The binder covers a largely hydrophobic surface on an Hpt domain-containing protein from Thalassomonas. Three parts of the target meet there: the N-terminus, a central turn between helices, and the C-terminal helix with its short tail.

Target sequence: MLDLYMQQSRLYLDEISAAVTEDSQDKWQDRCHKMKGAAGSIGLKQLHAKLVVAEKFTEGQNQKRQLLTEILALNDSAVAAFKSWLEQL

Starting minibinder, 66 residues: SIREELRRRLVELIERAREQGRPEVSDRYEAFLMTVFFRHQDGDDDEELVAEMSERIAEIAEILRQ

The binder's second helix supplies most of the interface, and its first helix reaches target M1 and W85. All structures and changes in binding described here are computed, not measured. Each mutant is built on the best design so far, called the template.

## Mutant 1: three methionines

I at position 14, D at 27 and A at 31 all become M. Originally, I14 grazes target M1, D27 rests on target L4 and A31 brushes target I42. With these mutations, the binder is predicted to hold the target about as firmly, so the template stays. The methionines meet target M1, L4, Y5 and I42, but the added contact brings no evident gain.

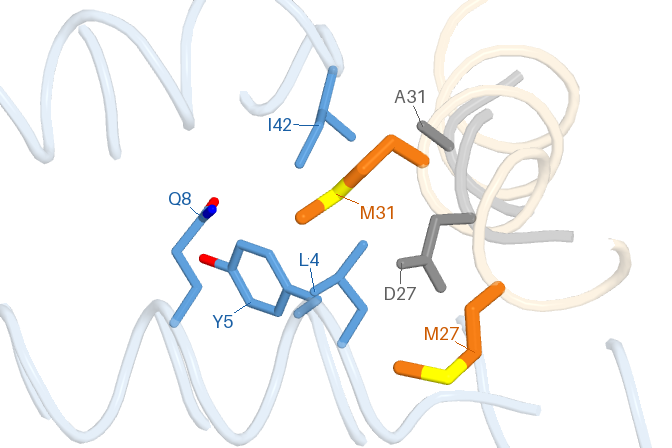
A to M at 31 and D to M at 27 near target L4, Y5 and I42, with old side chains gray, new ones orange and target residues blue. Each close-up shows one of several predicted models, with close polar atoms joined by dashes; the text follows the consensus of the predictions, so the two can differ.

## Mutant 2: positions 14, 37 and 42

The mutations are I to N at position 14, F to W at 37 and D to T at 42. I14 grazes target M1, F37 lies against target A81, F82 and W85, and D42 forms a salt bridge with target K45. Following these changes, the modelled complex shows greatly impaired binding. No reliable pose emerges, so crowding at 37 and loss of the charge pair are only candidate causes.

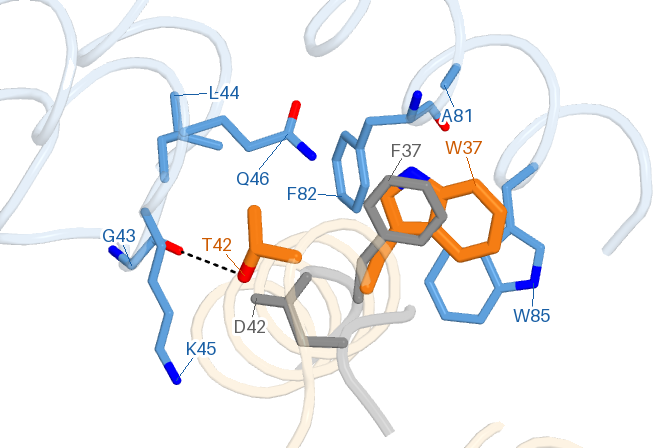
F to W at 37 and D to T at 42, with target K45, A81, F82 and W85.

## Mutant 3: positions 27, 34 and 42

This mutant combines D to M at position 27, M to Y at 34 and D to Q at 42. The aspartates contact target L4 and K45, while M34 nestles among target L2, Y5, I42 and F82. Benchmarked against the template, it ranks lower for predicted binding. Its placement is uncertain, though a rigid tyrosine may fit poorly where flexible methionine sits.

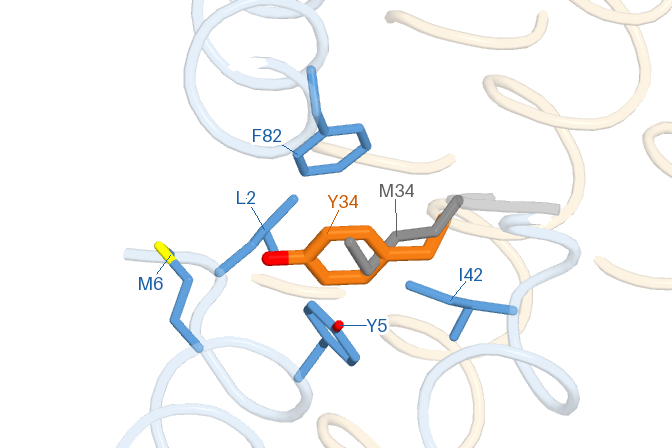
M to Y at 34 among target L2, Y5, I42 and F82.

## Mutant 4: histidine at 30

E to H at position 30 replaces a second-helix residue that hydrogen-bonds to the backbone of target M1 and L2. After this mutation, the binder is expected to bind much as before, and the template is unchanged. H30 hydrogen-bonds to target D3 and touches target F82, perhaps offsetting the lost bonds.

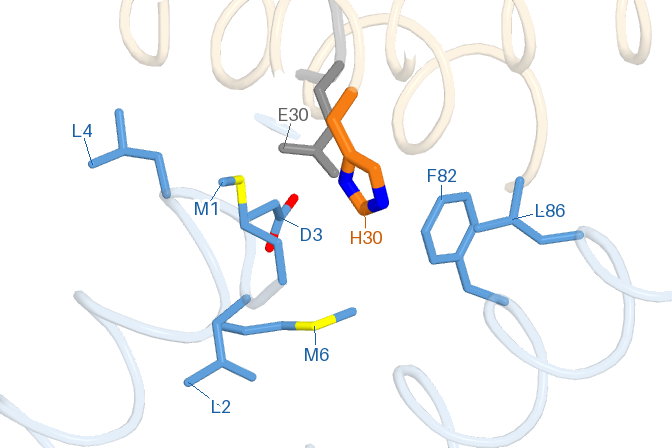
E to H at 30 beside target M1, L2, D3 and F82.

## Mutant 5: positions 14, 30 and 38

The mutations are I to F at position 14, E to Y at 30 and F to V at 38. I14 and E30 adjoin target M1, and F38 covers target I42, G43, L44 and A78. With these changes, the binder is expected to hold the target less firmly. There is no dependable pose, but valine may be too small to replace the ring at 38.

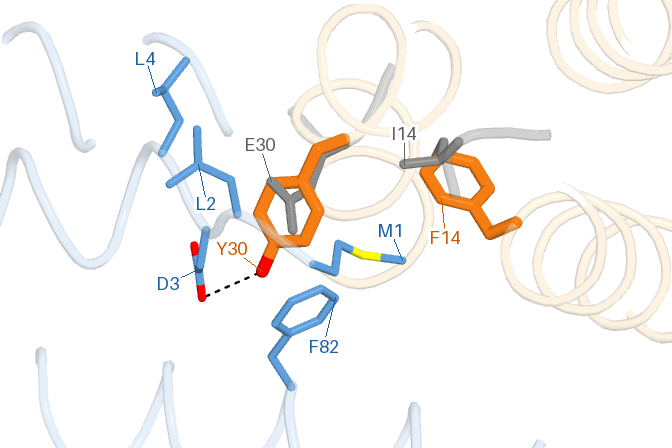
E to Y at 30 and I to F at 14 near target M1, D3 and F82.

## Mutant 6: positions 33, 34 and 42

Here L goes to F at position 33, M to N at 34 and D to V at 42. L33 touches target F82 and W85, M34 fills the hydrophobic centre, and D42 pairs with target K45. Following these mutations, the complex shows much weaker predicted binding. The geometry is unresolved. Burying a polar asparagine could be costly, although its effect cannot be separated from the others.

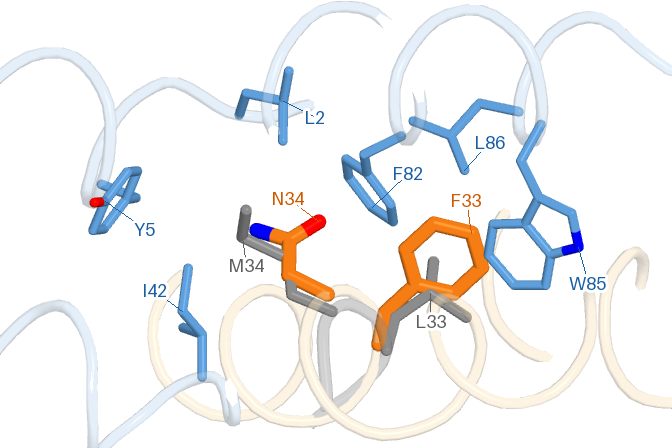
M to N at 34 and L to F at 33, overlaid on the template's pose near target Y5, I42, F82 and W85.

## Mutant 7: lysine at 7

R to K at position 7 alters a first-helix residue that leans on target W85 and hydrogen-bonds to its backbone. Against the template, this mutant ranks higher for computed binding and replaces it. K7 keeps those contacts and adds a bond to the backbone of target Q88. Its compact positive tip probably suits the carbonyl oxygens exposed where the target's helix ends.

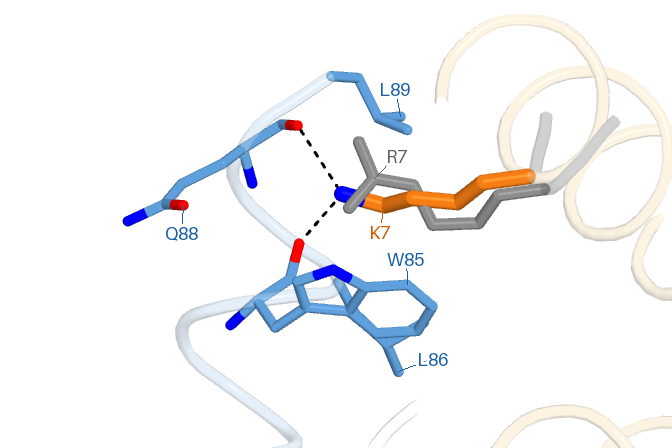
R to K at 7 beside target W85 and Q88.

## Mutant 8: positions 4, 18 and 31

The mutations are E to N at position 4, R to W at 18 and A to L at 31. E4 skims target W85 and Q88, R18 rests on target M1, and A31 brushes target I42. After these changes, the binder is predicted to bind more tightly, and all three carry forward. N4 grazes target L89, W18 lies against target M1 and L31 reaches target L4. Better hydrophobic cover of the N-terminus is a plausible reason, though no mutation is isolated.

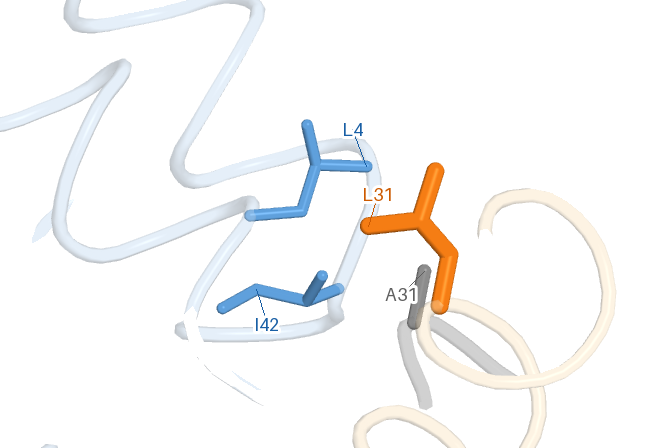
A to L at 31 near target L4 and I42.

## Mutant 9: lysine at 30

E to K at position 30 reverses the charge of a residue that now touches target M1 and L2 and bonds to the backbone of target D3. With this mutation, the binder is predicted to grip less firmly. K30 retains only the contact with target M1, suggesting that this position needs to engage more of the N-terminus.

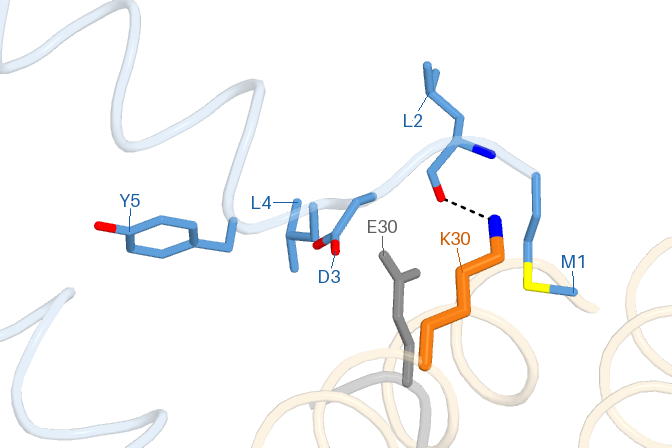
E to K at 30 beside target M1, L2 and D3.

## Mutant 10: tyrosine at 37

F to Y at position 37 adds a hydroxyl to the ring lying against target A81, F82 and W85. Following this mutation, the modelled complex shows impaired binding. Y37 keeps the same partners, so they do not explain the decline. The hydroxyl may be costly to bury.

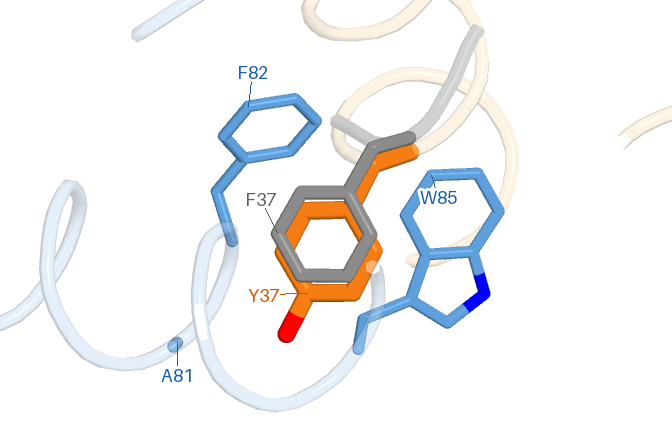
F to Y at 37 against target A81, F82 and W85.

## Mutant 11: positions 15, 31 and 37

E to Y at position 15 and L to K at 31 accompany F to Y at 37. E15 touches target M1, L31 touches target L4, and F37 sits on the target's C-terminal helix. Compared with the template, this mutant ranks far lower for predicted binding. No trustworthy pose is available, but a charge at 31 may compound the cost of Y37.

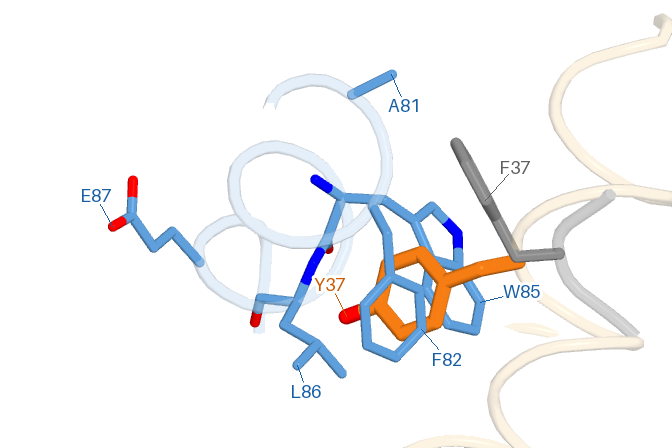
F to Y at 37, overlaid on the template's pose near target A81, F82 and W85.

## Mutant 12: positions 8, 14 and 30

The mutations are R to L at position 8, I to M at 14 and E to H at 30. R8 scarcely reaches target L89, I14 contacts target M1, and E30 spans target M1 to D3. After these changes, the binder is expected to bind more tightly and becomes the template. L8 settles against target L89, M14 stays on target M1, H30 meets target M1, D3 and F82, and K7 gains target L86. The benefit may come from nonpolar packing at the target's two ends.

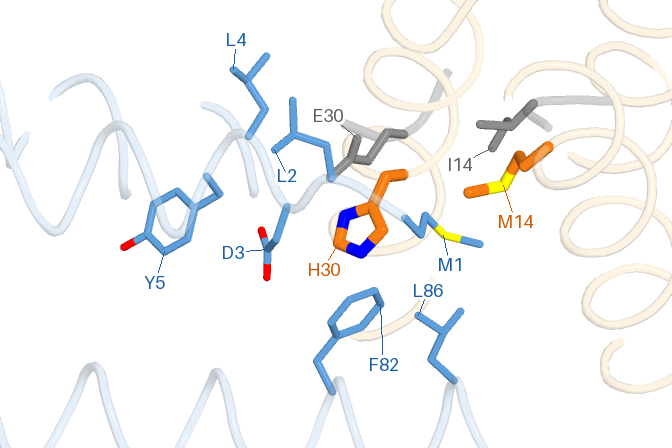
E to H at 30 and I to M at 14 near target M1, D3 and F82.

## Mutant 13: valine at 28

R to V at position 28 changes a second-helix residue with no lasting target contact. With this mutation, the binder is expected to hold the target far less firmly. V28 just grazes target L4, and binder D42 loses its salt bridge to target K45, although other contacts form. Local contacts do not explain so large a drop; valine's low helix propensity may unsettle the binding helix.

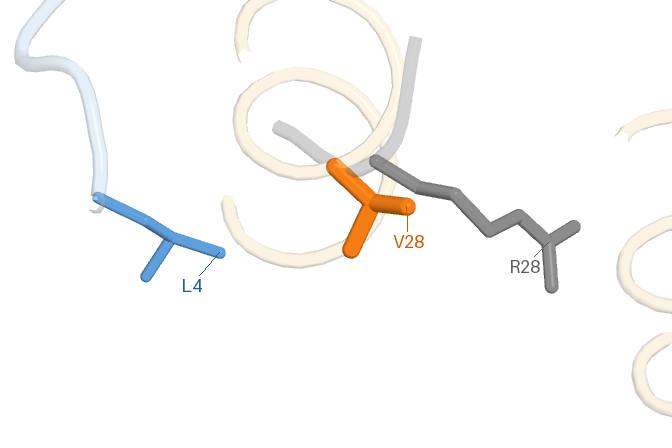
R to V at 28 near target L4.

## Mutant 14: positions 4, 8 and 18

N to E at position 4, L to R at 8 and W to R at 18 restore starting residues. N4 skims the target's tail, L8 contacts target L89 and W18 covers target M1. Following these reversions, the complex shows weaker computed binding. E4 gains a hydrogen bond to target W85 and R8 still meets target L89, but R18 and M14 largely release target M1, which may explain the loss.

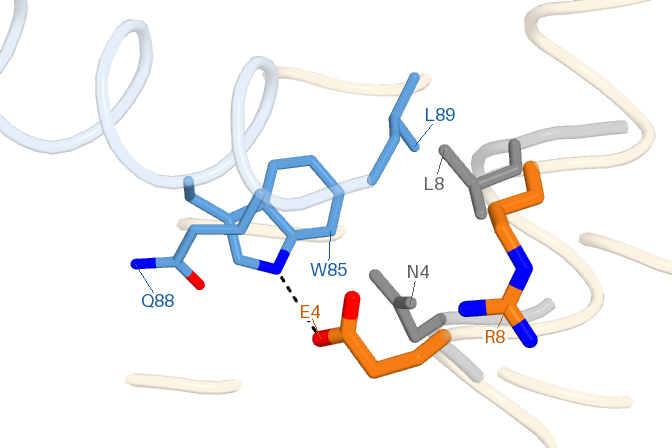
N to E at 4 and L to R at 8 near target W85, Q88 and L89.

## Mutant 15: the third helix

E to A at position 47, A to V at 58 and I to L at 60 alter residues without persistent target contacts. Benchmarked against the template, the mutant ranks about equally for predicted binding and is not kept. The new side chains also stay off the interface, presumably why they matter little.

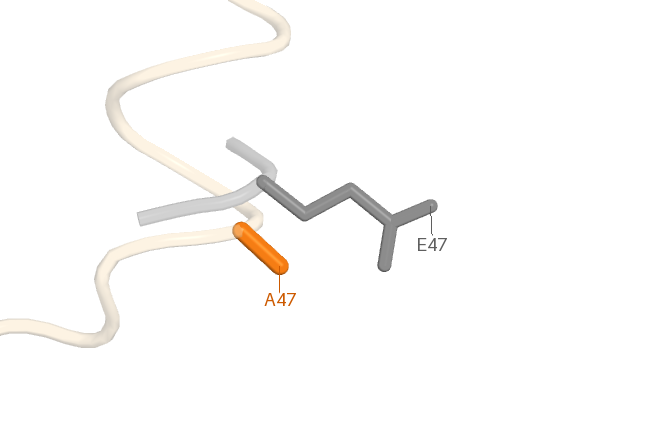
E to A at 47, with no target residue close enough to draw.

## Mutant 16: glutamate at 7

K to E at position 7 replaces the lysine that touches target W85 and L86 and bonds to the backbone of target W85 and Q88. After this mutation, the binder is predicted to bind much more loosely. E7 still touches target W85 but makes neither bond. A carboxylate cannot donate hydrogen bonds and is probably repelled by the helix's negative end.

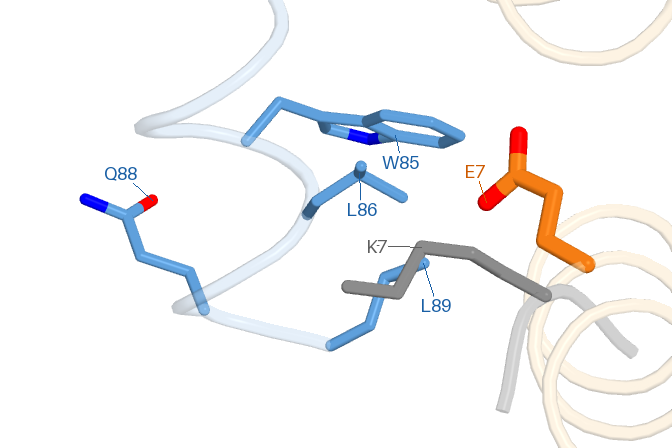
K to E at 7 beside target W85, L86 and Q88.

## Mutant 17: glutamine at 7

K to Q at position 7 puts a neutral amide in place of the lysine bonded to target W85 and Q88. With it, the binder is predicted to hold the target far less firmly. Q7 rests on target W85 without either bond, and packing on target M1 and L4 thins. Since a neutral residue also fares badly, positive charge and reach appear important here.

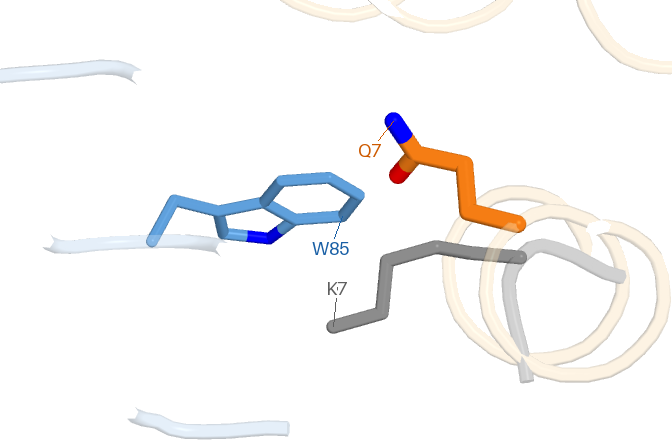
K to Q at 7 near target W85, with the template overlaid on the mutant's pose.

## Mutant 18: positions 4, 18 and 35

The mutations are N to E at position 4, W to R at 18 and T to S at 35. N4 skims target Q88 and L89, W18 covers target M1 and T35 contacts target I42. Following these changes, the modelled complex shows impaired binding. E4 again bonds to target W85, but R18 and S35 only brush their partners. The lost packing seems to outweigh the new bond.

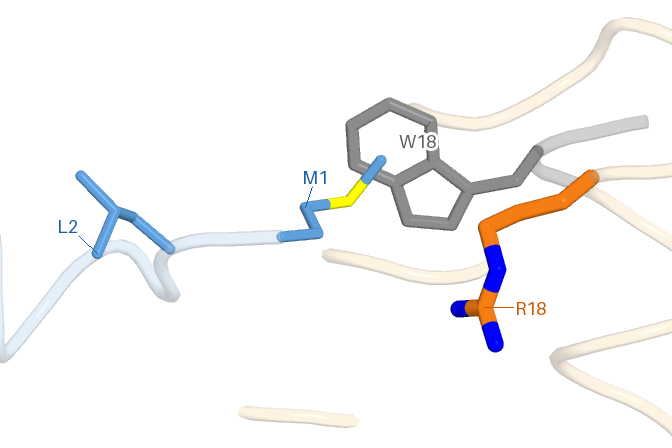
W to R at 18 near target M1 and L2.

## Mutant 19: glutamate at 30

H to E at position 30 reverts the residue lying against target M1, D3 and F82. The mutant ranks about level with the template for predicted binding, so H30 stays. E30 touches target D3 and bonds to the backbone of target L4, apparently an even trade. This suggests that mutant 12 owes its gain mainly to L8, M14 or both.

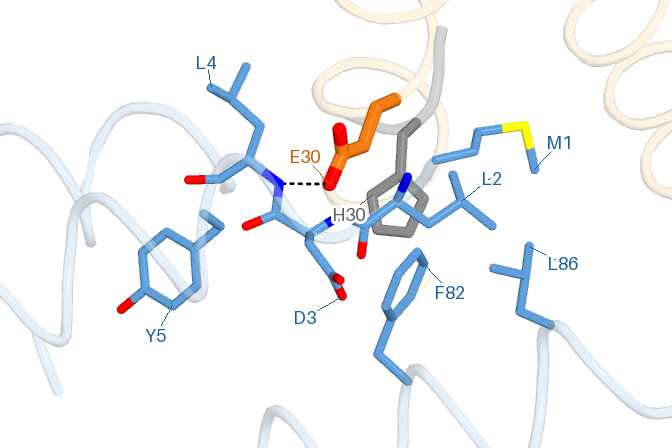
H to E at 30 near target M1, D3, L4 and F82.

## The final design and what the target wants

The best design is mutant 12, whose predicted binding is far better than that of the start. Its new residues are N4, K7, L8, M14, W18, H30 and L31.

Final sequence: SIRNELKLRLVELMERAWEQGRPEVSDRYHLFLMTVFFRHQDGDDDEELVAEMSERIAEIAEILRQ

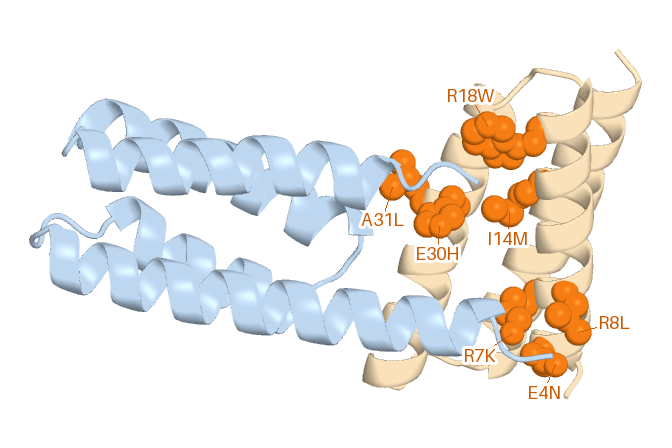
The final complex, with the target pale blue, the binder pale orange and side chains that differ from the start as orange spheres.

The predictions favor a hydrophobic face on the second helix, with binder L33, M34, F37 and F38 covering the patch around target I42, F82 and W85. Beside it, binder T35 meets target I42 and binder D42 pairs with target K45. The evidence is clearest for phenylalanine over tyrosine at 37, since the other positions change only in combination.

At the edges, they favor lysine at binder position 7 to bond with the backbone of target W85 and Q88. They also favor, as a group, nonpolar side chains at 8 against target L89, at 14 and 18 around target M1, and at 31 against target L4. Position 30 accepts histidine or glutamate, and the third helix tolerates the mutations tried.

The changes to avoid, on these predictions, are glutamate or glutamine at 7, lysine at 30, tyrosine at 37 and valine at 28, even though that last position scarcely meets the target.